# A nanobody against a clostridial DUF3783 protein

The target was a DUF3783 domain-containing protein from Clostridium, possibly just one domain of it. The binding site combined beta strands, the helices flanking them and nearby loops.

Target sequence: MLNNQKTVLVYGFSQEQSSVLNSDKYDTVIVSKEMINMKLKDIIDGLRFETFESNSSKEQVVVFNNFTDEELKIMLSIIKGISPNAIKAVVTPTSINWSFKYLVEHLVEEREWYKANAKK

Starting nanobody: QVQLVESGGGLVQAGGSLRLSCAASERTFHIVAMGWFRQAPGKEREFVAAIDLFDGSTDYADSVKGRFTISRDNNKNTISLQMNSLKPEDTAVYYCAAAGLFLGDDLDLRYPHWGQGTQVTVSS

Folding the sequences together gives this model.
Amino acid sequence: MLNNQKTVLVYGFSQEQSSVLNSDKYDTVIVSKEMINMKLKDIIDGLRFETFESNSSKEQVVVFNNFTDEELKIMLSIIKGISPNAIKAVVTPTSINWSFKYLVEHLVEEREWYKANAKK
Amino acid sequence: QVQLVESGGGLVQAGGSLRLSCAASERTFHIVAMGWFRQAPGKEREFVAAIDLFDGSTDYADSVKGRFTISRDNNKNTISLQMNSLKPEDTAVYYCAAAGLFLGDDLDLRYPHWGQGTQVTVSS
Repeated sequence: MLNNQKTVLVYGFSQEQSSVLNSDKYDTVIVSKEMINMKLKDIIDGLRFETFESNSSKEQVVVFNNFTDEELKIMLSIIKGISPNAIKAVVTPTSINWSFKYLVEHLVEEREWYKANAKK
Repeated sequence: QVQLVESGGGLVQAGGSLRLSCAASERTFHIVAMGWFRQAPGKEREFVAAIDLFDGSTDYADSVKGRFTISRDNNKNTISLQMNSLKPEDTAVYYCAAAGLFLGDDLDLRYPHWGQGTQVTVSS
């Protein structure tokens, strides 16, 4: 079930890059390498665990929860200015129950599809 | 490799009906919604209809409400568009589109994955 809180999950950004995304209009959560095996729902709900992880992703990833399309357009423009190659995604009813690591694995797969099938 | 494959286009008289279909040929990413866009000659692509594959909710452009119905088959990666009471202004190439978890470019925000399109021509 999607959480109603507007939340931006940020992974792999420098502190300087991440600070550009801070706002009173939504929560910004920095996902650390130690949190990568946490479920999205737990991260959004404010839980912070260190999990055991031998591998971490080198991707820069931004994930939006409960944003409208108009809000997303604004956020994507900002992210283009700080990290144009970052993976951008939304939380869905299915993915909210995934670990952040599992989500990133699916996003990498989908990005490769997007690049191979670029819109005409 | 996954492709979106449209079928069912053709030539029909005004007032007639057509049924379009779209399927992913093989699933390789998590699809959360599918829909239809159309483009008439010399015009920009416009939204027609979409269906959320989890809860089945639908959305329609005002120009097609009451005439077009989007539905999904029991195979959750297959959708159809029933087009009734067709008008010459419905003439366009109709594109199947899919939304995954990934957000595309600004212009393609929710539906970064598209098929090749199928021609629908409505004669007066």

All structures and binding effects described here were predicted, not measured. Numbering runs sequentially along each chain, without an antibody scheme. Substituted residues are always the binder's, and the partners they touch are the target's. Each trial modified the working design, meaning the best so far.

## CDR3 and the neighboring CDR1

Trial 1 changed Gly100 to Ser, where glycine had grazed the target's Glu110. The variant was a weaker predicted binder than the working design. It had no reliable pose, so contacts could not explain why.

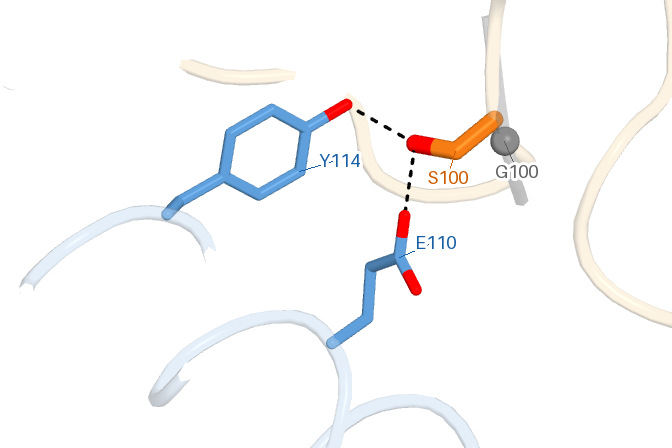
Gly100 to Ser near target Glu110 and Tyr114, with old side chains gray, new ones orange and target residues blue. Only one of the repeated predictions is pictured each time, with dashes for its possible hydrogen bonds; the description keeps to bonds found in a majority of the models.

Trial 2 changed His30 to Val, Gly104 to Tyr and Asp105 to Arg. His30 had rested on Thr94 and Trp98; the others had brushed Tyr114. Expected affinity fell sharply. No dependable pose emerged, and no single substitution could be blamed.

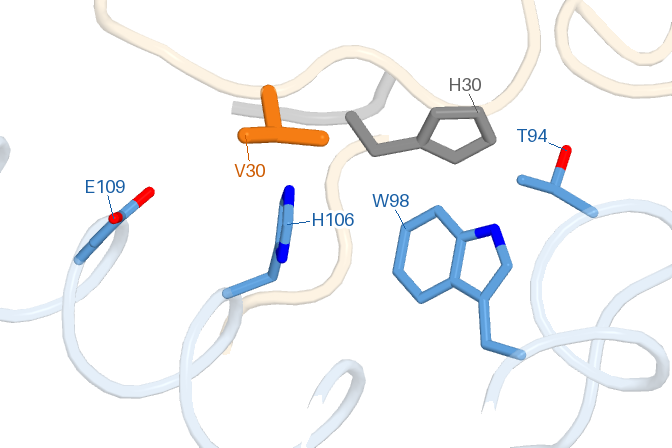
His30 to Val near target Thr94, Trp98 and Glu109.

Trial 3 changed Thr28 to Trp, Gly104 to Tyr, Arg110 to His and Tyr111 to Gln. Only Arg110 had made substantial contact, with Asp69. According to the prediction, the variant bound far worse. Its pose was uncertain, though losing a positive charge beside an aspartate may have contributed.

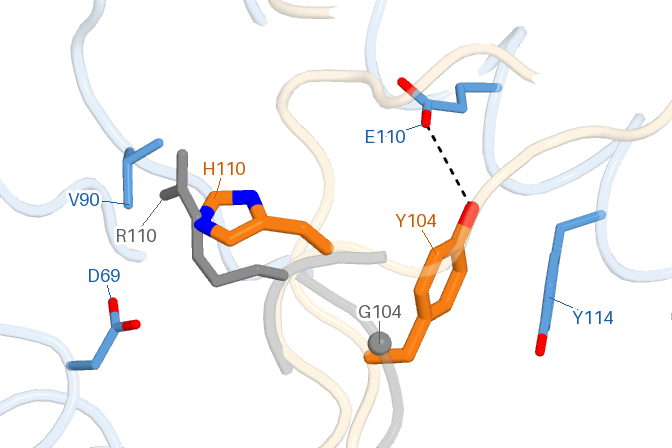
Gly104 to Tyr and Arg110 to His, with target Asp69, Glu110 and Tyr114.

Trial 4 changed Gly100 to Ser, Leu101 to Ile, Phe102 to Tyr and Pro112 to Phe. Gly100 had skimmed Glu110, Leu101 had touched Val90, Thr92, Trp98 and Glu110, Phe102 had lain against Ile87, Glu110, Arg111 and Tyr114, and Pro112 had met Tyr114. The computed verdict was a large improvement, and all four were carried forward.

Ser100 now hydrogen-bonded to Glu110. Ile101 kept the backbone hydrogen bond to Val90, and both it and Tyr102 reached the target's Leu107. Phe112 spread across Glu110, Trp113, Tyr114, Asn117 and Ala118, its backbone bonding to Trp113. Broader coverage of this helix probably helped, although no substitution earned sole credit, and serine alone had scored against the design earlier.

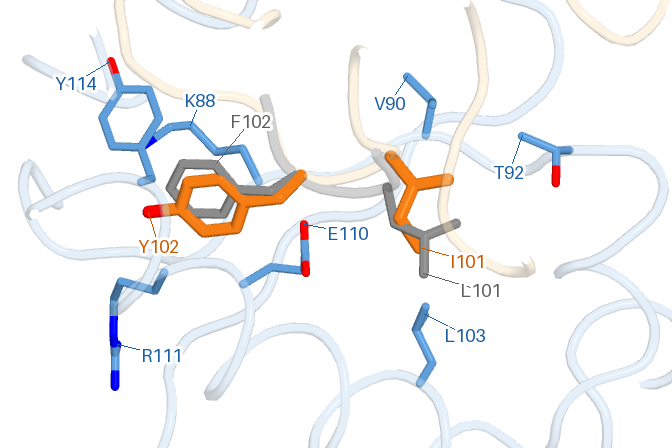
Leu101 to Ile and Phe102 to Tyr, with target Val90, Glu110, Arg111 and Tyr114.

## The aromatic face of the helix

Trial 5 changed only Phe112 to Leu, removing the ring that had covered Trp113, Tyr114 and their neighbors. The variant was a much weaker predicted binder. Leucine reached only Tyr114, and the binder's Asp105 and Leu109 also lost contacts. Greasiness alone seemed insufficient: this surface apparently suited a broad, flat side chain.

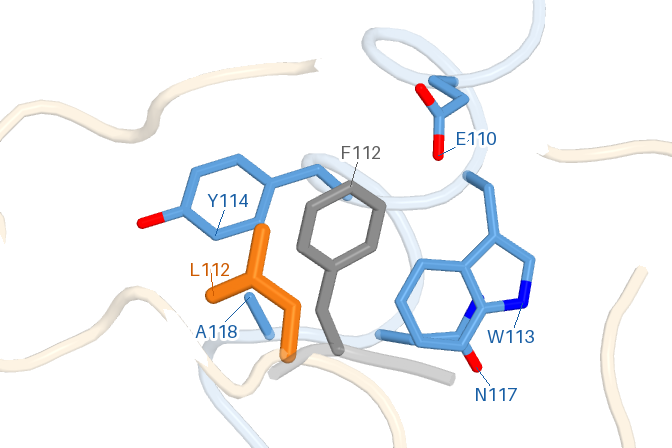
Phe112 to Leu, with target Trp113, Tyr114, Asn117 and Ala118.

Trial 6 changed Ile31 to Leu, Phe54 to Tyr, Tyr102 to Phe and Leu109 to Asp. Ile31 had lacked steady contact, Phe54 had covered Thr92, Pro93 and Thr94, Tyr102 had lain between Ile87 and the helix, and Leu109 had touched Tyr114, Lys119 and Lys120. Expected affinity stayed about the same, and none was kept. Tyr54 added hydrogen bonds to both threonines, and Asp109 one to Tyr114, perhaps merely replacing bonds to water. Phe102 retained every partner, suggesting that the ring mattered more than the hydroxyl.

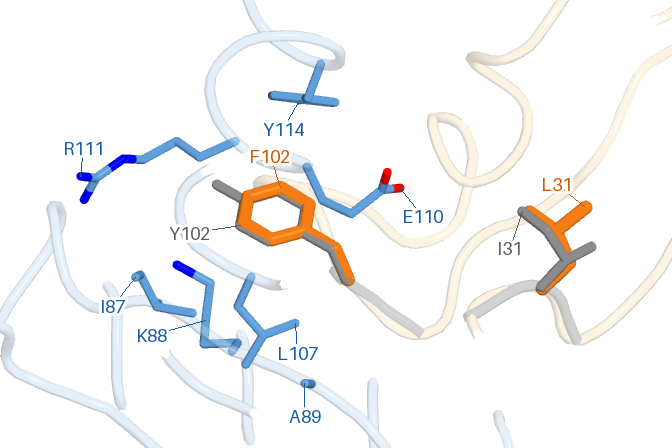
Tyr102 to Phe and Ile31 to Leu, with target Ile87, Leu107, Arg111 and Tyr114.

## The strand edge and adjoining pocket

Trial 7 changed Phe29 to Val, His30 to Ser, Leu103 to Asp and Asp105 to Gln. Phe29 had touched Thr94 and Trp98, His30 had hydrogen-bonded to Glu110, and Asp105 had formed a salt bridge with Lys88. Leu103 had occupied a pocket of Phe64, Leu72, Leu76, Ala89 and Val90, its backbone bonded to Lys88. The prediction was for far worse binding. No trustworthy pose resulted, but burying a charge in that oily pocket was a plausible cause.

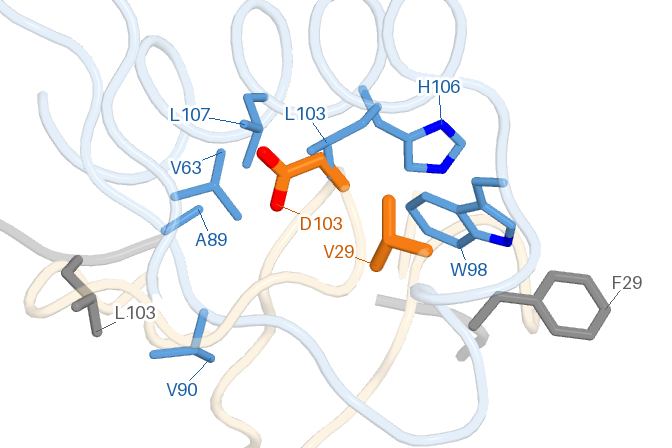
Leu103 to Asp and Phe29 to Val, laid onto the earlier pose, with target Ala89, Val90 and Trp98.

Trial 8 changed Val32 to Ile, Ile101 to Val, Leu103 to Lys and Leu107 to Trp. Val32 had grazed Val90 and Thr92, Ile101 had lain against Val90 and Trp98, Leu103 had filled the pocket, and Leu107 had touched Asp69, Leu72, Lys73 and Leu76. The computed verdict was severe impairment, with no reliable pose. The pocket may have rejected either charge, though the bulky tryptophan was another suspect.

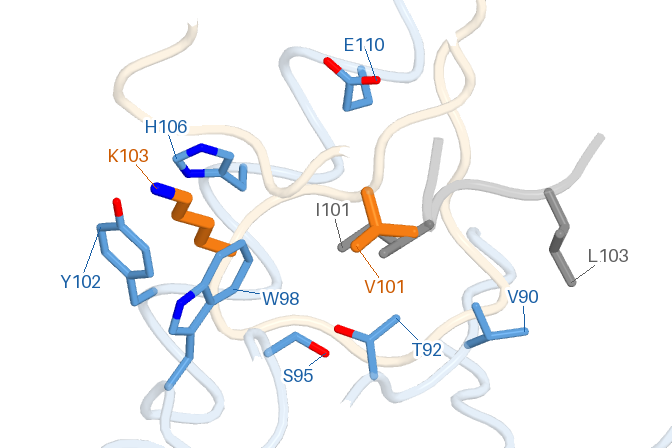
Leu103 to Lys and Ile101 to Val, laid onto the earlier pose, with target Val90, Thr92 and Trp98.

Trial 9 changed only Gly104 to Pro, where glycine had skimmed Leu76, Lys88 and Tyr114. The variant was a stronger predicted binder and became the working design. Proline settled against Tyr114, although the binder's Leu109 and Phe112 lost some contacts. Its ring probably both supplied packing and stiffened the loop beside the pocket.

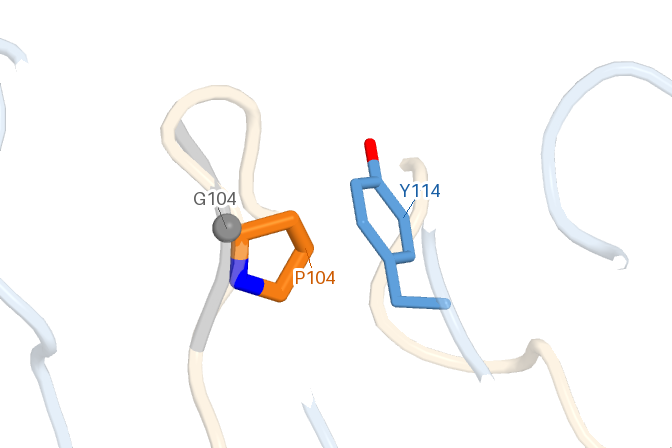
Gly104 to Pro beside target Tyr114.

Trial 10 changed His30 to Asn, Ile101 to Leu and Tyr102 to Asp. His30 had touched His106 and Glu110, Ile101 had adjoined Val90, Trp98 and Leu107, and Tyr102 had spanned from Ile87 to Tyr114. Expected affinity dropped steeply, and the pose was uncertain. Replacing a ring with a negative charge near the target's Glu110 was a likely burden.

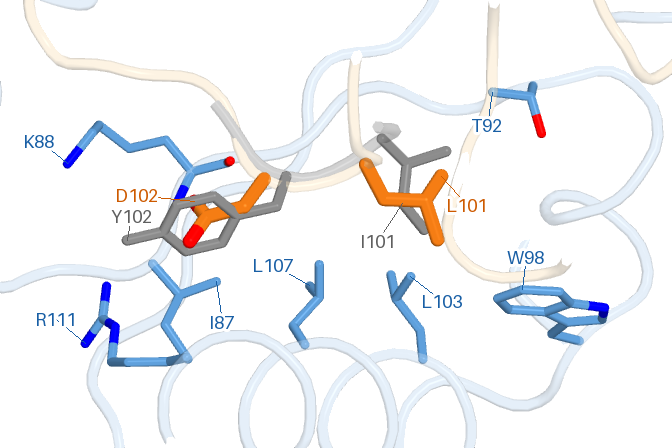
Ile101 to Leu and Tyr102 to Asp, with target Ile87, Trp98, Leu107 and Arg111.

## Around the Thr92 loop and along CDR3

Trial 11 changed Phe54 to Met, Ser100 to His, Tyr102 to Leu and Pro104 to Gly. These had engaged, respectively, the Thr92 loop, Glu110, the surface around Arg111, and Tyr114. According to the prediction, binding was far worse, with no dependable pose. Undoing the proline probably cost something, as may the loss of two aromatic rings.

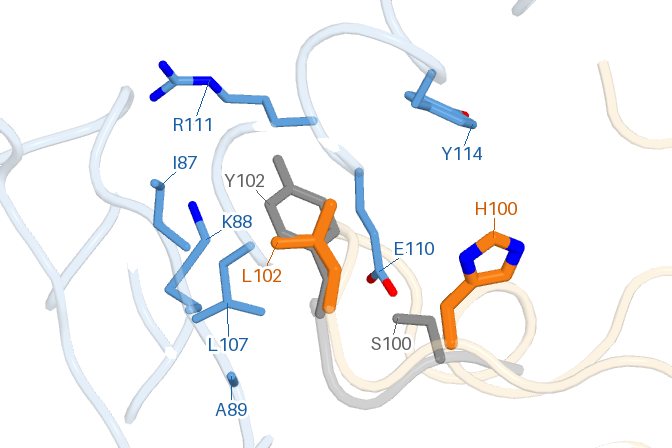
Tyr102 to Leu and Ser100 to His, with target Ile87, Glu110, Arg111 and Tyr114.

Trial 12 changed Phe29 to Pro, Phe54 to Met, Leu107 to Gly and Leu109 to Ile. Phe29 had touched Thr94 and Trp98, Phe54 the Thr92 loop, and Leu107 Asp69, Lys73 and Leu76; Leu109 had only brushed Tyr114. The computed verdict was heavy impairment. The pose was unresolved, but glycine would have left the Leu76 helix less covered.

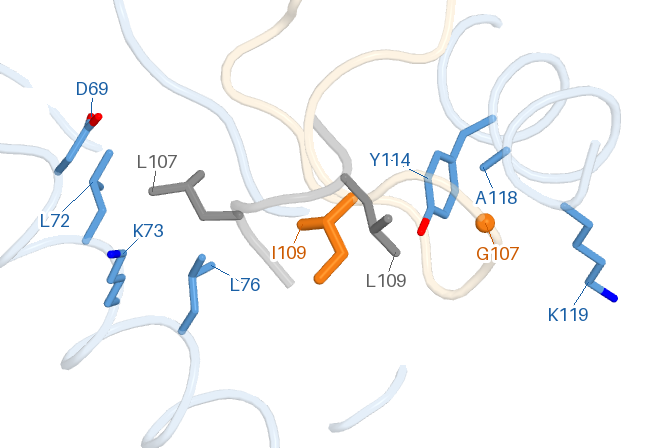
Leu109 to Ile and Leu107 to Gly, laid onto the earlier pose, with target Lys73, Leu76 and Tyr114.

Trial 13 changed His30 to Gly, Ile101 to Leu, Tyr102 to Phe and Phe112 to His. His30 had met His106 and Glu110, Ile101 and Tyr102 had lain between strand and helix, and Phe112 had covered Trp113, Tyr114 and Ala118. The variant was a weaker predicted binder. Positions 101 and 102 remained well packed, but Gly30 made little contact, and His112 gave up Trp113 and Ala118 while hydrogen-bonding to Glu110. Those losses seemed the likelier cause.

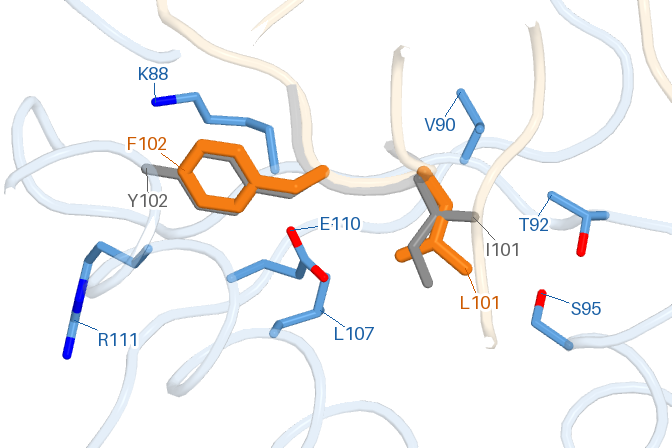
Ile101 to Leu and Tyr102 to Phe, with target Val90, Thr92, Leu107 and Arg111.

Trial 14 changed Phe54 to Thr, Pro104 to His, Leu109 to Met and Arg110 to Tyr. Phe54 had covered the Thr92 loop, Pro104 and (faintly) Leu109 had touched Tyr114, and Arg110 had formed a salt bridge with Asp69. Expected affinity fell greatly. Without a reliable pose, the missing ring, proline and charge all remained candidate explanations.

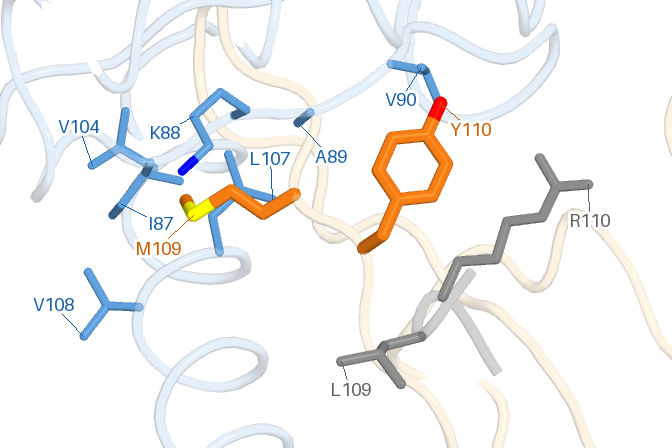
Arg110 to Tyr and Leu109 to Met, laid onto the earlier pose, with target Ile87, Lys88 and Val90.

Trial 15 changed Val32 to Ala, Pro104 to Leu and Phe112 to Ala. Val32 had grazed Val90 and Thr92, while the other two had shared Tyr114. The prediction was for much poorer binding. Both replacements there still touched Tyr114, but Ala112 missed Trp113 and Ala118, and the binder's His30 and His113 lost contacts with Glu110. This fitted the apparent need for a large ring at 112, although loop stiffness may also have suffered.

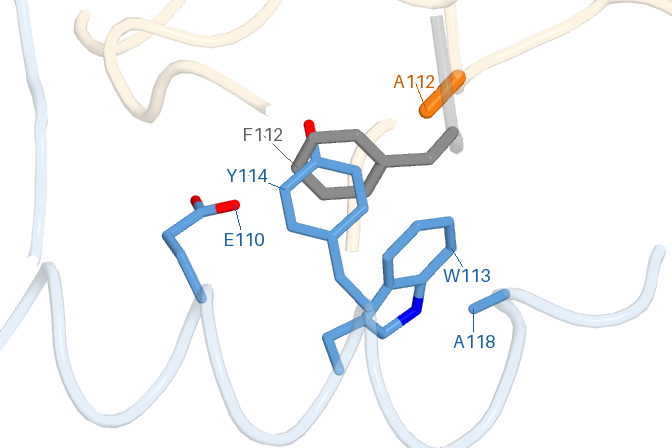
Phe112 to Ala, with target Trp113, Tyr114 and Ala118.

## CDR1 and the rim of the site

Trial 16 changed Phe29 to Val, Val32 to Glu, Phe54 to Leu and Ser100 to Arg. Phe29 had touched Thr94 and Trp98, Val32 and Phe54 had bordered Thr92, and Ser100 had bonded to Glu110. The computed verdict was major impairment, with no trustworthy pose. Two long, charged side chains may have crowded spaces that had held small ones.

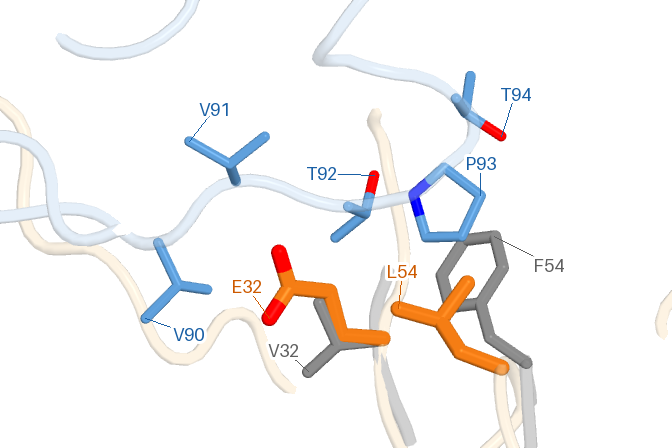
Phe54 to Leu and Val32 to Glu, laid onto the earlier pose, with target Thr92, Pro93 and Thr94.

Trial 17 changed Phe29 to Ser, Ile31 to Leu and Leu109 to His. Phe29 had rested on Thr94 and Trp98, Ile31 had lacked a steady partner, and Leu109 had brushed Tyr114. The variant was a stronger predicted binder, and all three were kept. None of the new side chains made substantial contact, but the binder's Arg27 gained a salt bridge with Glu109, while His30 left His106. A shift in CDR1 may have allowed that pairing.

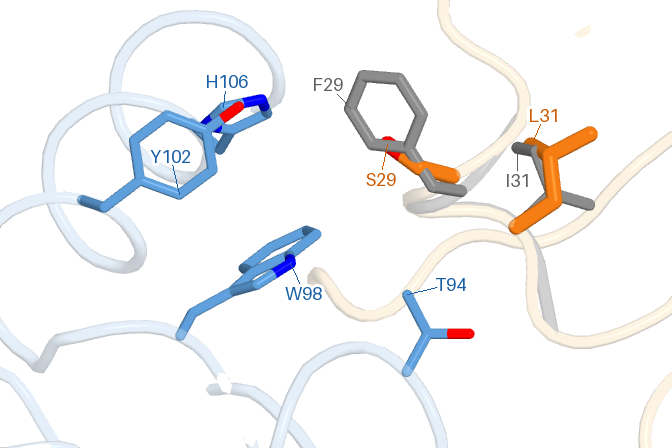
Phe29 to Ser and Ile31 to Leu, with target Thr94, Trp98 and His106.

## What the target wanted

The best design combined the substitutions of trials 4, 9 and 17, and was predicted to bind far better than the starting nanobody.

Final nanobody: QVQLVESGGGLVQAGGSLRLSCAASERTSHLVAMGWFRQAPGKEREFVAAIDLFDGSTDYADSVKGRFTISRDNNKNTISLQMNSLKPEDTAVYYCAAASIYLPDDLDHRYFHWGQGTQVTVSS

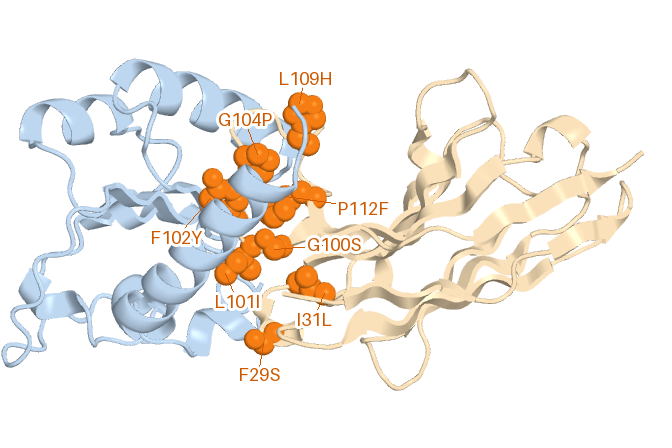
The whole final complex, with the target pale blue, the binder pale orange and side chains differing from the start as orange spheres.

The predictions favored an interface carried by CDR3. The binder's Ile101 and Leu103 paired their backbones with the target's Val90 and Lys88, placing nonpolar side chains against Trp98 and in the Phe64 pocket. An aromatic ring suited position 102, and leucine at 107 covered the Leu76 helix. Single substitutions gave the clearest support to proline at 104 and phenylalanine at 112, both against the target's Tyr114.

Around this core, the favored designs kept an aromatic residue at 54 and complemented the target's charges: Ser100, His30 and His113 bonded to Glu110, Arg27 paired with Glu109, Asp105 with Lys88, and Arg110 with Asp69. The predictions argued against smaller side chains at 112 and, less directly because other substitutions came along, against charges at 102 or 103 and glycine at 107.